Engineer: An aspartate sits in a helix near the start of our target, an OmpA family protein from Flavobacterium soyae, possibly just one domain of it. A nanobody loop gathers around that residue.

The target sequence: MTDIIKYLKNVKNTSVLVAGHSDNVGNRDLNIALAQKRADFSKNYLIKNGIEASRIVTESKGPDEPIGDNMTSEGKASNRRTVITIK

The starting nanobody: QVQLVESGGGLVQAGGSLKVSCAASGRSVSDYLMAWFRQAPGKEREFVSGILWGGSTHYADSVKGRFTISRDNTKNTVSLQMDSLKPEDTAVYYCAATREIYVTDPFRVRFAYWGQGTQVTVSS

The predicted pose of the binder on its target:
């Protein structure tokens, strides 16, 4: 996170998309909400470190974009993630 | 859109050194998370080294202390200096770029842009 904050402070005309993701365990609406909270945590961390809120957009992908096998413990852990994209 | 072209691969004896380079066009290398991956015959492609937007460098354990990644914004290149080469370093080396990062493991993201690769062969 420190490296990307340094970059964002130096290149001020960029915006940042923060997408939260979950595994597929349990209620879908709950997973969408959890993924949003994960994204919001990262947004708040960026703000606390001096990145303007207007440059940061959050979204929740819930369980809909897996990168790991939800049938395994390791795959589920990989799916519980926050992805930051520089726009 | 960024286009990536690797160069500098070749045949080298064990214990030797080689530098591979990745030339970018279309956009500046400083706008991306840049990484080197390698793939040996019959094996999965694996992370070798990466350089983040702010200049922080990262290395796979198997190459730490032997390989050095660098970025040259003037030439718009990313390079990998490979020292103390071993036969197990034999692989096709790929340059990759992305504007995405996973918060807890920045190099686990799927890279959007890839070069065609350059062959490095280390003889015993």
């Amino acid at each position: 996170m420190t490296d990307i904050i340094k970059y964002l402070k130096n290149v001020k005309n960029t915006s940042v998309l923060v997408a939260g993701h979950s595994d597929n365990v349990g209620n879908r609406d709950l997973n969408i909400a959890l993924a949003q909270k994960r994204a919001d945590f990262s947004k708040n961390y960026l703000i606390k470190n001096g990145i303007e809120a207007s440059r940061i957009v959050t979204e929740s992908k819930g369980p809909d974009e897996p990168i790991g096998d939800n049938m395994t413990s390791e795959g589920k852990a990989s799916n519980r993630r926050t992805v930051i994209t520089i726009k | 859109q960024v286009q990536l072209v690797e160069s500098g691969g070749g045949l080298v004896q064990a214990g030797g050194s080689l530098k591979v380079s990745c030339a970018a066009s279309g956009r500046s290398v400083s706008d991306y998370l840049m990484a080197w991956f390698r793939q040996a015959p019959g094996k999965e492609r694996e992370f070798v080294s990466g350089i983040l937007w702010g200049g922080s460098t990262h290395y796979a354990d198997s190459v730490k202390g032997r390989f050095t990644i660098s970025r040259d914004n003037t030439k718009n290149t990313v390079s990998l200096q490979m020292d103390s080469l071993k036969p197990e370093d034999t692989a096709v080396y790929y340059c990759a770029a992305t504007r995405e990062i996973y918060v807890t493991d920045p190099f686990r993201v799927r890279f959007a842009y890839w070069g065609q690769g350059t062959q490095v062969t280390v003889s015993s």

How do they meet?

Analyst: Structures and binding outcomes here are all computed by a predictive model, not measured. Numbering each chain sequentially, without an antibody scheme, that aspartate is target Asp3, and the binder's CDR2 hydrogen-bonds to it. CDR1 reaches target Tyr7, while CDR3 pairs backbone to backbone with the target strand carrying Thr82, Ile84 and Ile86. Each variant modifies the incumbent, the best nanobody so far, and is compared with it.

Engineer: In CDR3, Ile101 packs against target Ile84 and shares backbone bonding with it. What about isoleucine 101 to phenylalanine?

Analyst: Predicted binding is unchanged, so the incumbent stays. The ring keeps those contacts and also reaches target Ile4. Either hydrophobic side chain seems to suit this patch.

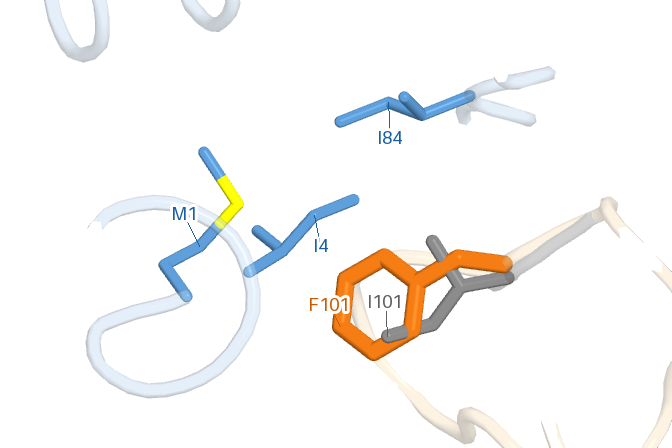
Isoleucine 101 to phenylalanine, old side chain gray and new orange, with target Met1, Ile4 and Ile84 in blue. Throughout, dashed lines are the polar contacts of just the one model drawn; the discussion ignores those that don't recur across predictions.

Engineer: Take aspartate 31 to tyrosine with glutamate 100 to aspartate. Asp31 hydrogen-bonds to target Tyr7, and Glu100 lies against target Val83 and Thr85.

Analyst: Predicted affinity is far lower, and the pair is dropped. The model cannot place the nanobody reliably. A shorter residue 100 might cover the strand poorly, or the new ring might crowd the helix.

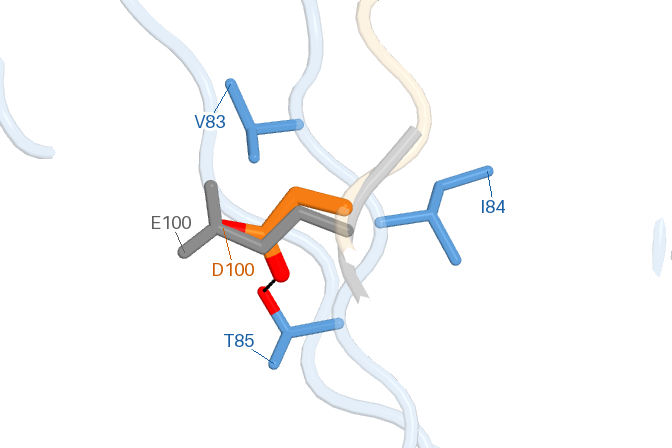
Glutamate 100 to aspartate, beside target Val83, Ile84 and Thr85.

Engineer: And glycine 54 to alanine with phenylalanine 111 to tyrosine? Gly54 bonds through its backbone to target Asp3, while Phe111 in CDR3 makes no lasting target contact.

Analyst: The modelled interface improves, and this variant becomes the incumbent. Ala54 keeps the bond and adds packing against target Asp3 and Lys6, while Tyr111 makes no steady contact either. The methyl group may fill a small gap, but the two replacements cannot be credited separately.

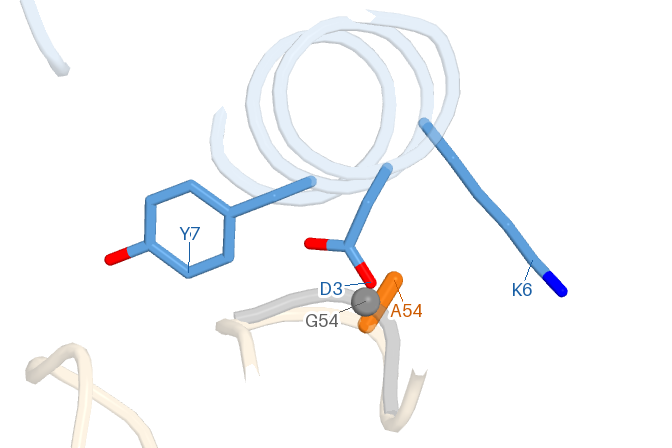
Glycine 54 to alanine, with target Asp3, Lys6 and Tyr7.

Engineer: Leu52 and Ser56 both rest on target Asp3, and Ser56 bonds to it through backbone and side chain. Suppose we make leucine 52 to glutamate and serine 56 to phenylalanine?

Analyst: Predicted binding is reduced, so neither is kept. Glu52 brings a negative charge close to that aspartate, and Phe56 retains the backbone bond but has no hydroxyl to offer. Repulsion and the missing bond could both contribute.

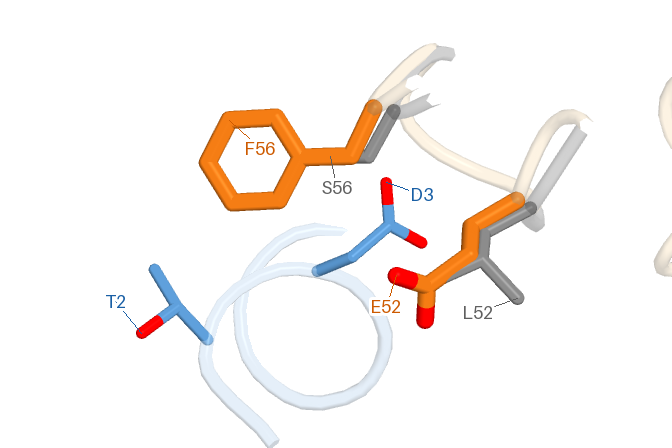
Serine 56 to phenylalanine and leucine 52 to glutamate, near target Thr2 and Asp3.

Engineer: Consider tryptophan 53 to arginine with arginine 99 to isoleucine. Trp53 packs on target Tyr7 and Ile86, its backbone bonding to Asp3. Arg99 pairs with and leans on target Ile86, and its side chain bonds to the backbone there and at Lys87.

Analyst: The modelled interface deteriorates sharply, and the variant is discarded. No dependable binding mode emerges. Plausibly, a charge suits the hydrophobic patch poorly, while isoleucine cannot supply arginine's side-chain hydrogen bonds.

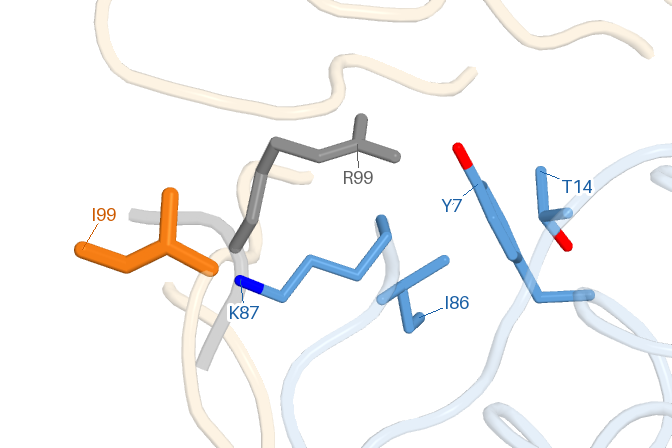
Arginine 99 to isoleucine, with target Tyr7, Ile86 and Lys87.

Engineer: What of isoleucine 101 to asparagine with valine 103 to threonine? In the incumbent, Ile101 touches target Ile4 and pairs with Ile84. Val103 packs on target Met1, Thr82 and Ile84, and pairs with Thr82.

Analyst: Predicted affinity is lower, and the incumbent stands. Backbone pairing survives and Thr103 keeps valine's contacts, but Asn101 loses target Ile4. Elsewhere, Glu100 leaves target Thr85 and Ala54 gains target Tyr7. Polar groups probably fit this greasy surface less well.

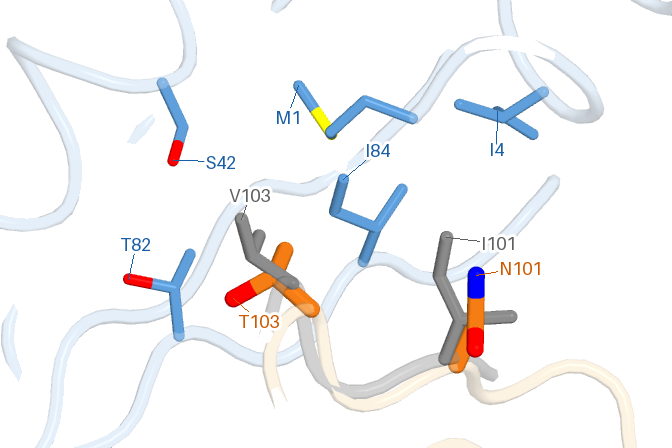
Valine 103 to threonine and isoleucine 101 to asparagine, with target Met1, Ile4, Thr82 and Ile84.

Engineer: How does arginine 99 to serine fare alone, given the arginine's contacts with target Ile86 and Lys87?

Analyst: It reduces predicted binding and is not adopted. Ser99 still pairs with target Ile86, but the packing and side-chain bonds disappear. That suggests the long arginine contributes beyond its backbone by holding the end of the target chain.

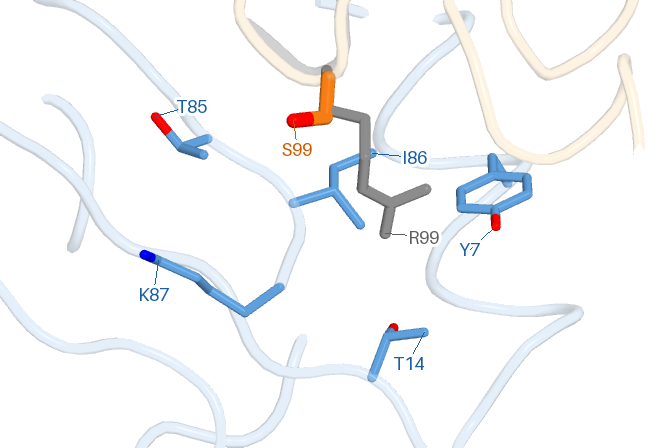
Arginine 99 to serine, with target Thr85, Ile86 and Lys87.

Engineer: Then there is arginine 99 to proline, at the same spot, with alanine 54 to valine, where the alanine nestles against target Asp3 and Lys6.

Analyst: Predicted affinity falls steeply, so both are left behind. The complex has no trustworthy arrangement. Proline lacks both arginine's reach and the backbone NH used in strand pairing, and valine may be too bulky beside the helix.

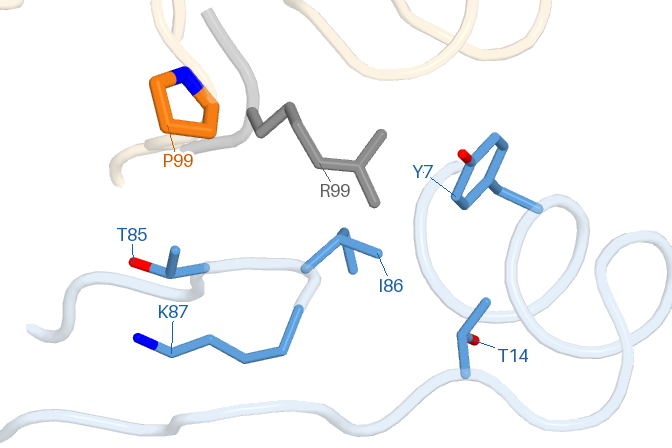
Arginine 99 to proline, with target Thr85, Ile86 and Lys87.

Engineer: Val103 sits among target Met1, Thr82 and Ile84. What does valine 103 to methionine do?

Analyst: Predicted binding holds level, and valine stays. Met103 preserves the packing and backbone pairing and extends to target Ser42. There appears to be room for a longer hydrophobic chain, but no reward.

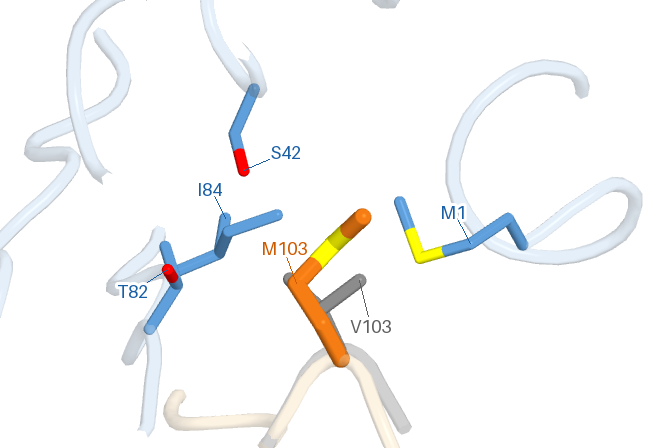
Valine 103 to methionine, among target Met1, Ser42, Thr82 and Ile84.

Engineer: Now tryptophan 53 to asparagine with glycine 55 to glutamate. Both original residues bond through their backbones to target Asp3, and the tryptophan covers target Tyr7 and Ile86.

Analyst: The modelled interface deteriorates greatly, and the pair is rejected. With no credible placement to inspect, I can only suspect lost hydrophobic cover, repulsion from the aspartate or a strained turn.

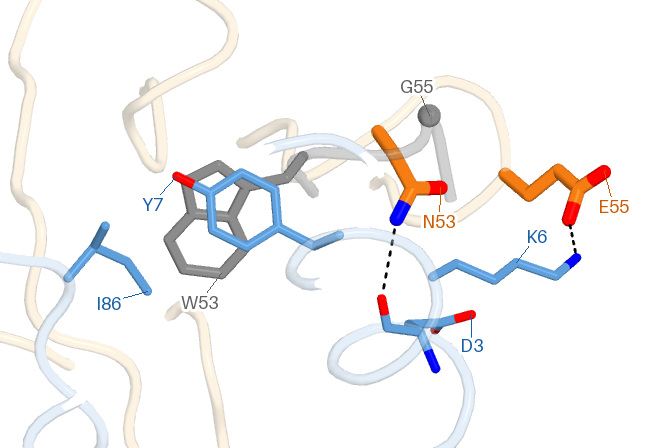
Tryptophan 53 to asparagine and glycine 55 to glutamate, with target Asp3, Tyr7 and Ile86.

Engineer: What about aspartate 31 to isoleucine with leucine 52 to serine? The originals bond to target Tyr7 and pack on target Asp3, respectively.

Analyst: Predicted binding is greatly reduced, and the incumbent remains. The nanobody's position becomes uncertain. Serine may be too small to support CDR2 against the helix, though the isoleucine could also be responsible.

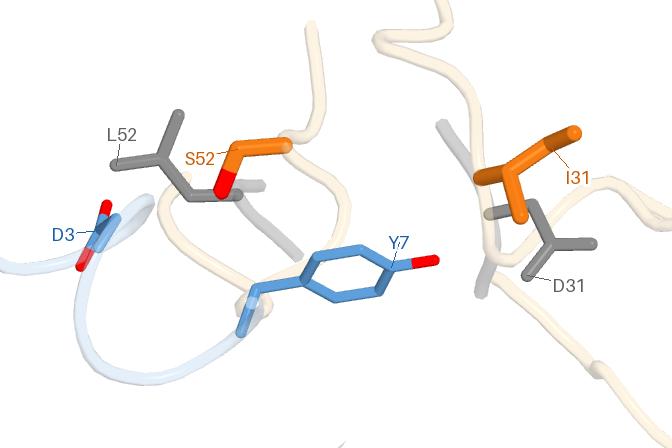
Leucine 52 to serine and aspartate 31 to isoleucine, with target Asp3 and Tyr7.

Engineer: In CDR1, Ser30 only grazes target Tyr7. How about serine 30 to aspartate?

Analyst: Predicted affinity is much the same, so serine is retained. Asp30 is equally peripheral, which probably explains why its charge matters little.

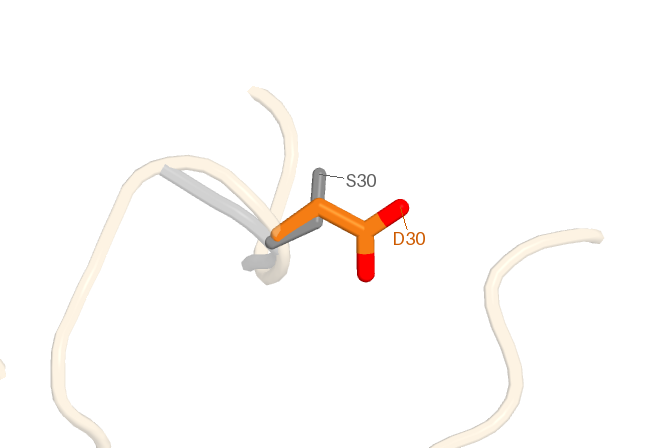
Serine 30 to aspartate, with no target residue near enough to draw.

Engineer: Take leucine 52 to phenylalanine with serine 56 to arginine. Both originals pack on target Asp3, and the serine hydrogen-bonds to it.

Analyst: Predicted binding is unchanged, and neither carries forward. Both new residues pack on the aspartate, but Arg56 bonds only through its backbone, forming no salt bridge. The serine hydroxyl therefore seems dispensable, at least in this combination.

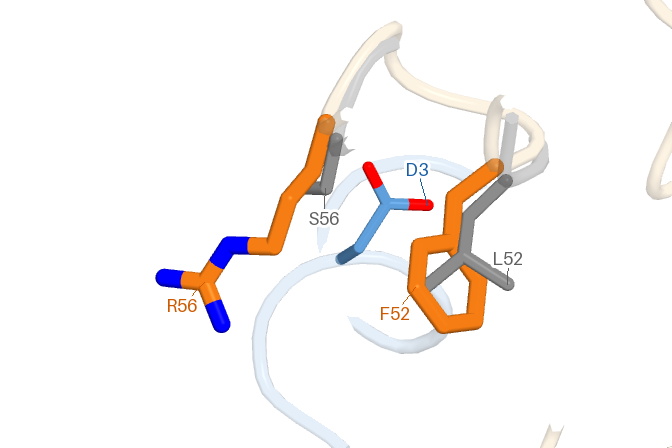
Serine 56 to arginine and leucine 52 to phenylalanine, beside target Asp3.

Engineer: And leucine 52 to isoleucine with glycine 55 to serine? Leu52 touches target Asp3, and the Gly55 backbone bonds to it.

Analyst: Predicted affinity is much lower, so the variant is set aside. The model settles on no convincing complex. Glycine can adopt turn geometry that other residues resist, which may matter here, though isoleucine's branching could also disturb the loop.

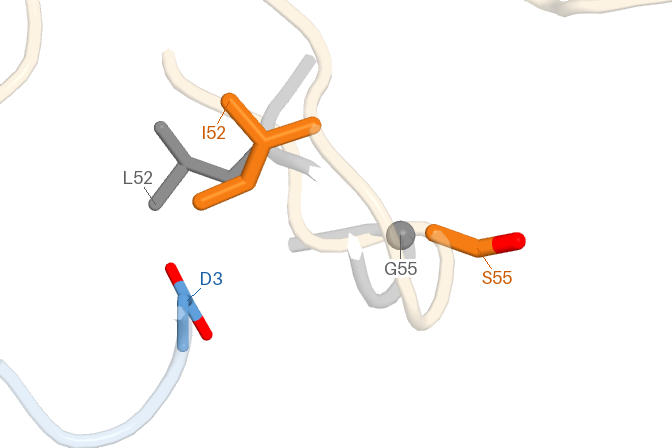
Leucine 52 to isoleucine and glycine 55 to serine, beside target Asp3.

Engineer: What follows from aspartate 31 to glutamate, lengthening the acid that hydrogen-bonds to target Tyr7?

Analyst: The modelled interface is no better or worse, and aspartate stays. Glu31 merely brushes the tyrosine, and Arg99 loses its packing and side-chain bond to target Ile86. Those particular contacts appear not to be essential.

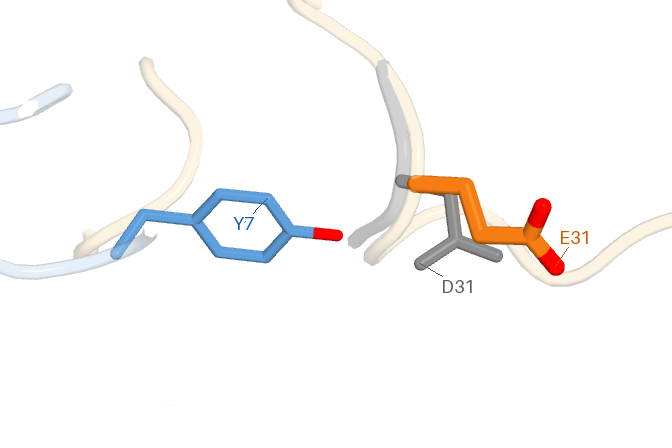
Aspartate 31 to glutamate, near target Tyr7.

Engineer: Consider tryptophan 53 to isoleucine with alanine 54 to glycine. Trp53 lies on target Tyr7 and Ile86, and Ala54 on target Asp3 and Lys6.

Analyst: Predicted binding is about equal, leaving the incumbent in place. Ile53 keeps tryptophan's contacts and adds target Ile4, while Gly54 gives up its packing. Both backbones still bond to target Asp3. Position 53 seems to need hydrophobic character more than an aromatic ring.

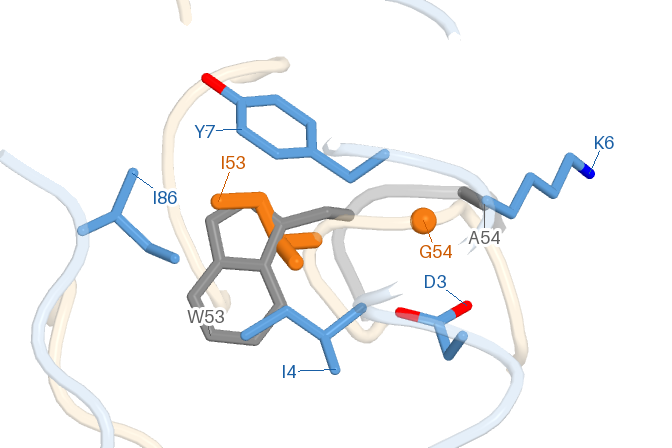
Tryptophan 53 to isoleucine and alanine 54 to glycine, with target Asp3, Ile4, Lys6, Tyr7 and Ile86.

Engineer: In CDR3, Tyr102 packs on target Ile67, Arg81 and Val83. What does tyrosine 102 to asparagine give?

Analyst: Predicted affinity is far higher, making this the new incumbent. Asn102 only skims target Arg81 and Thr82, and Ile101 loses target Ile4. However, binder Arg108 now packs on target Ile67, and binder Arg110 bonds to the backbone of target Pro66. Removing the bulky ring may let CDR3 settle against that target loop.

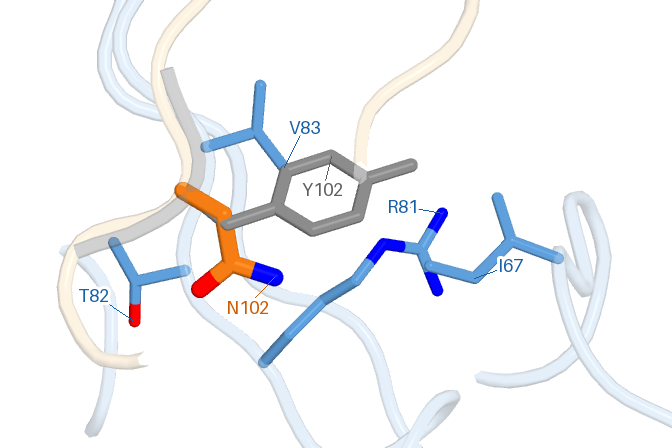
Tyrosine 102 to asparagine, with target Ile67, Arg81, Thr82 and Val83.

Engineer: What about aspartate 31 to leucine with alanine 54 to glycine? Asp31 now scarcely reaches target Tyr7, while Ala54 still packs on target Asp3 and Lys6.

Analyst: Predicted binding is unchanged, so neither is adopted. Leu31 stays marginal, Gly54 keeps only its backbone bond, and Trp53 gains target Ile4. The alanine's methyl group looks optional in this setting.

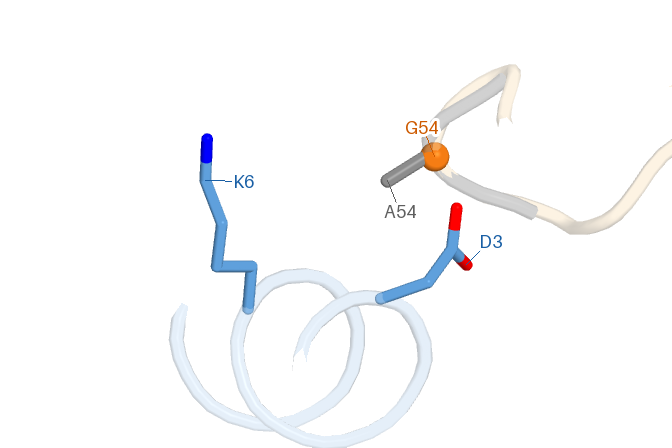
Alanine 54 to glycine, with target Asp3 and Lys6.

Engineer: Which design comes out best overall?

Analyst: The one combining glycine 54 to alanine, tyrosine 102 to asparagine and phenylalanine 111 to tyrosine. Its interface is confidently modelled, and its predicted binding is far better than the start's.

Its sequence: QVQLVESGGGLVQAGGSLKVSCAASGRSVSDYLMAWFRQAPGKEREFVSGILWAGSTHYADSVKGRFTISRDNTKNTVSLQMDSLKPEDTAVYYCAATREINVTDPFRVRYAYWGQGTQVTVSS

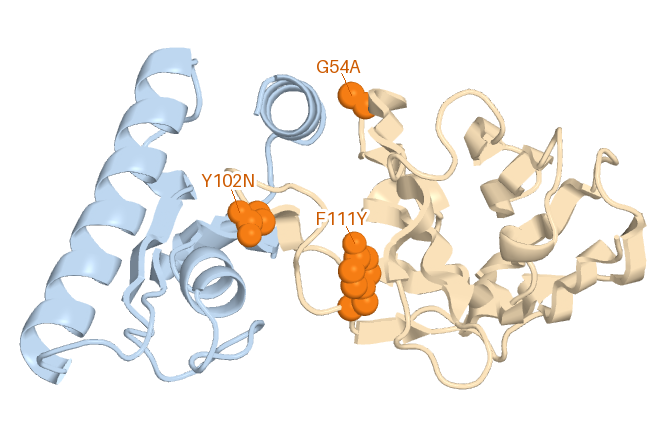
The whole final complex, target pale blue and binder pale orange, with side chains that differ from the start as orange spheres.

Engineer: So what does this target want from a binder?

Analyst: The predictions favor a CDR2 whose backbone, from 53 to 56, hydrogen-bonds to target Asp3. That goes with leucine or phenylalanine at 52, a hydrophobic 53 over target Tyr7 and Ile86, alanine or glycine at 54, and glycine at 55.

In CDR3, they favor backbone pairing with the target strand, arginine at 99, glutamate retained at 100, and hydrophobic side chains at 101 and 103. Asparagine is preferred to tyrosine at 102, with Arg108 reaching target Ile67 and Ser78, and Arg110 reaching target Pro66.

They disfavor shortening Arg99 to serine. On the weaker evidence of paired replacements, they also argue against proline in the pairing strand, acids beside target Asp3, replacing Gly55, and polar residues on the hydrophobic patches.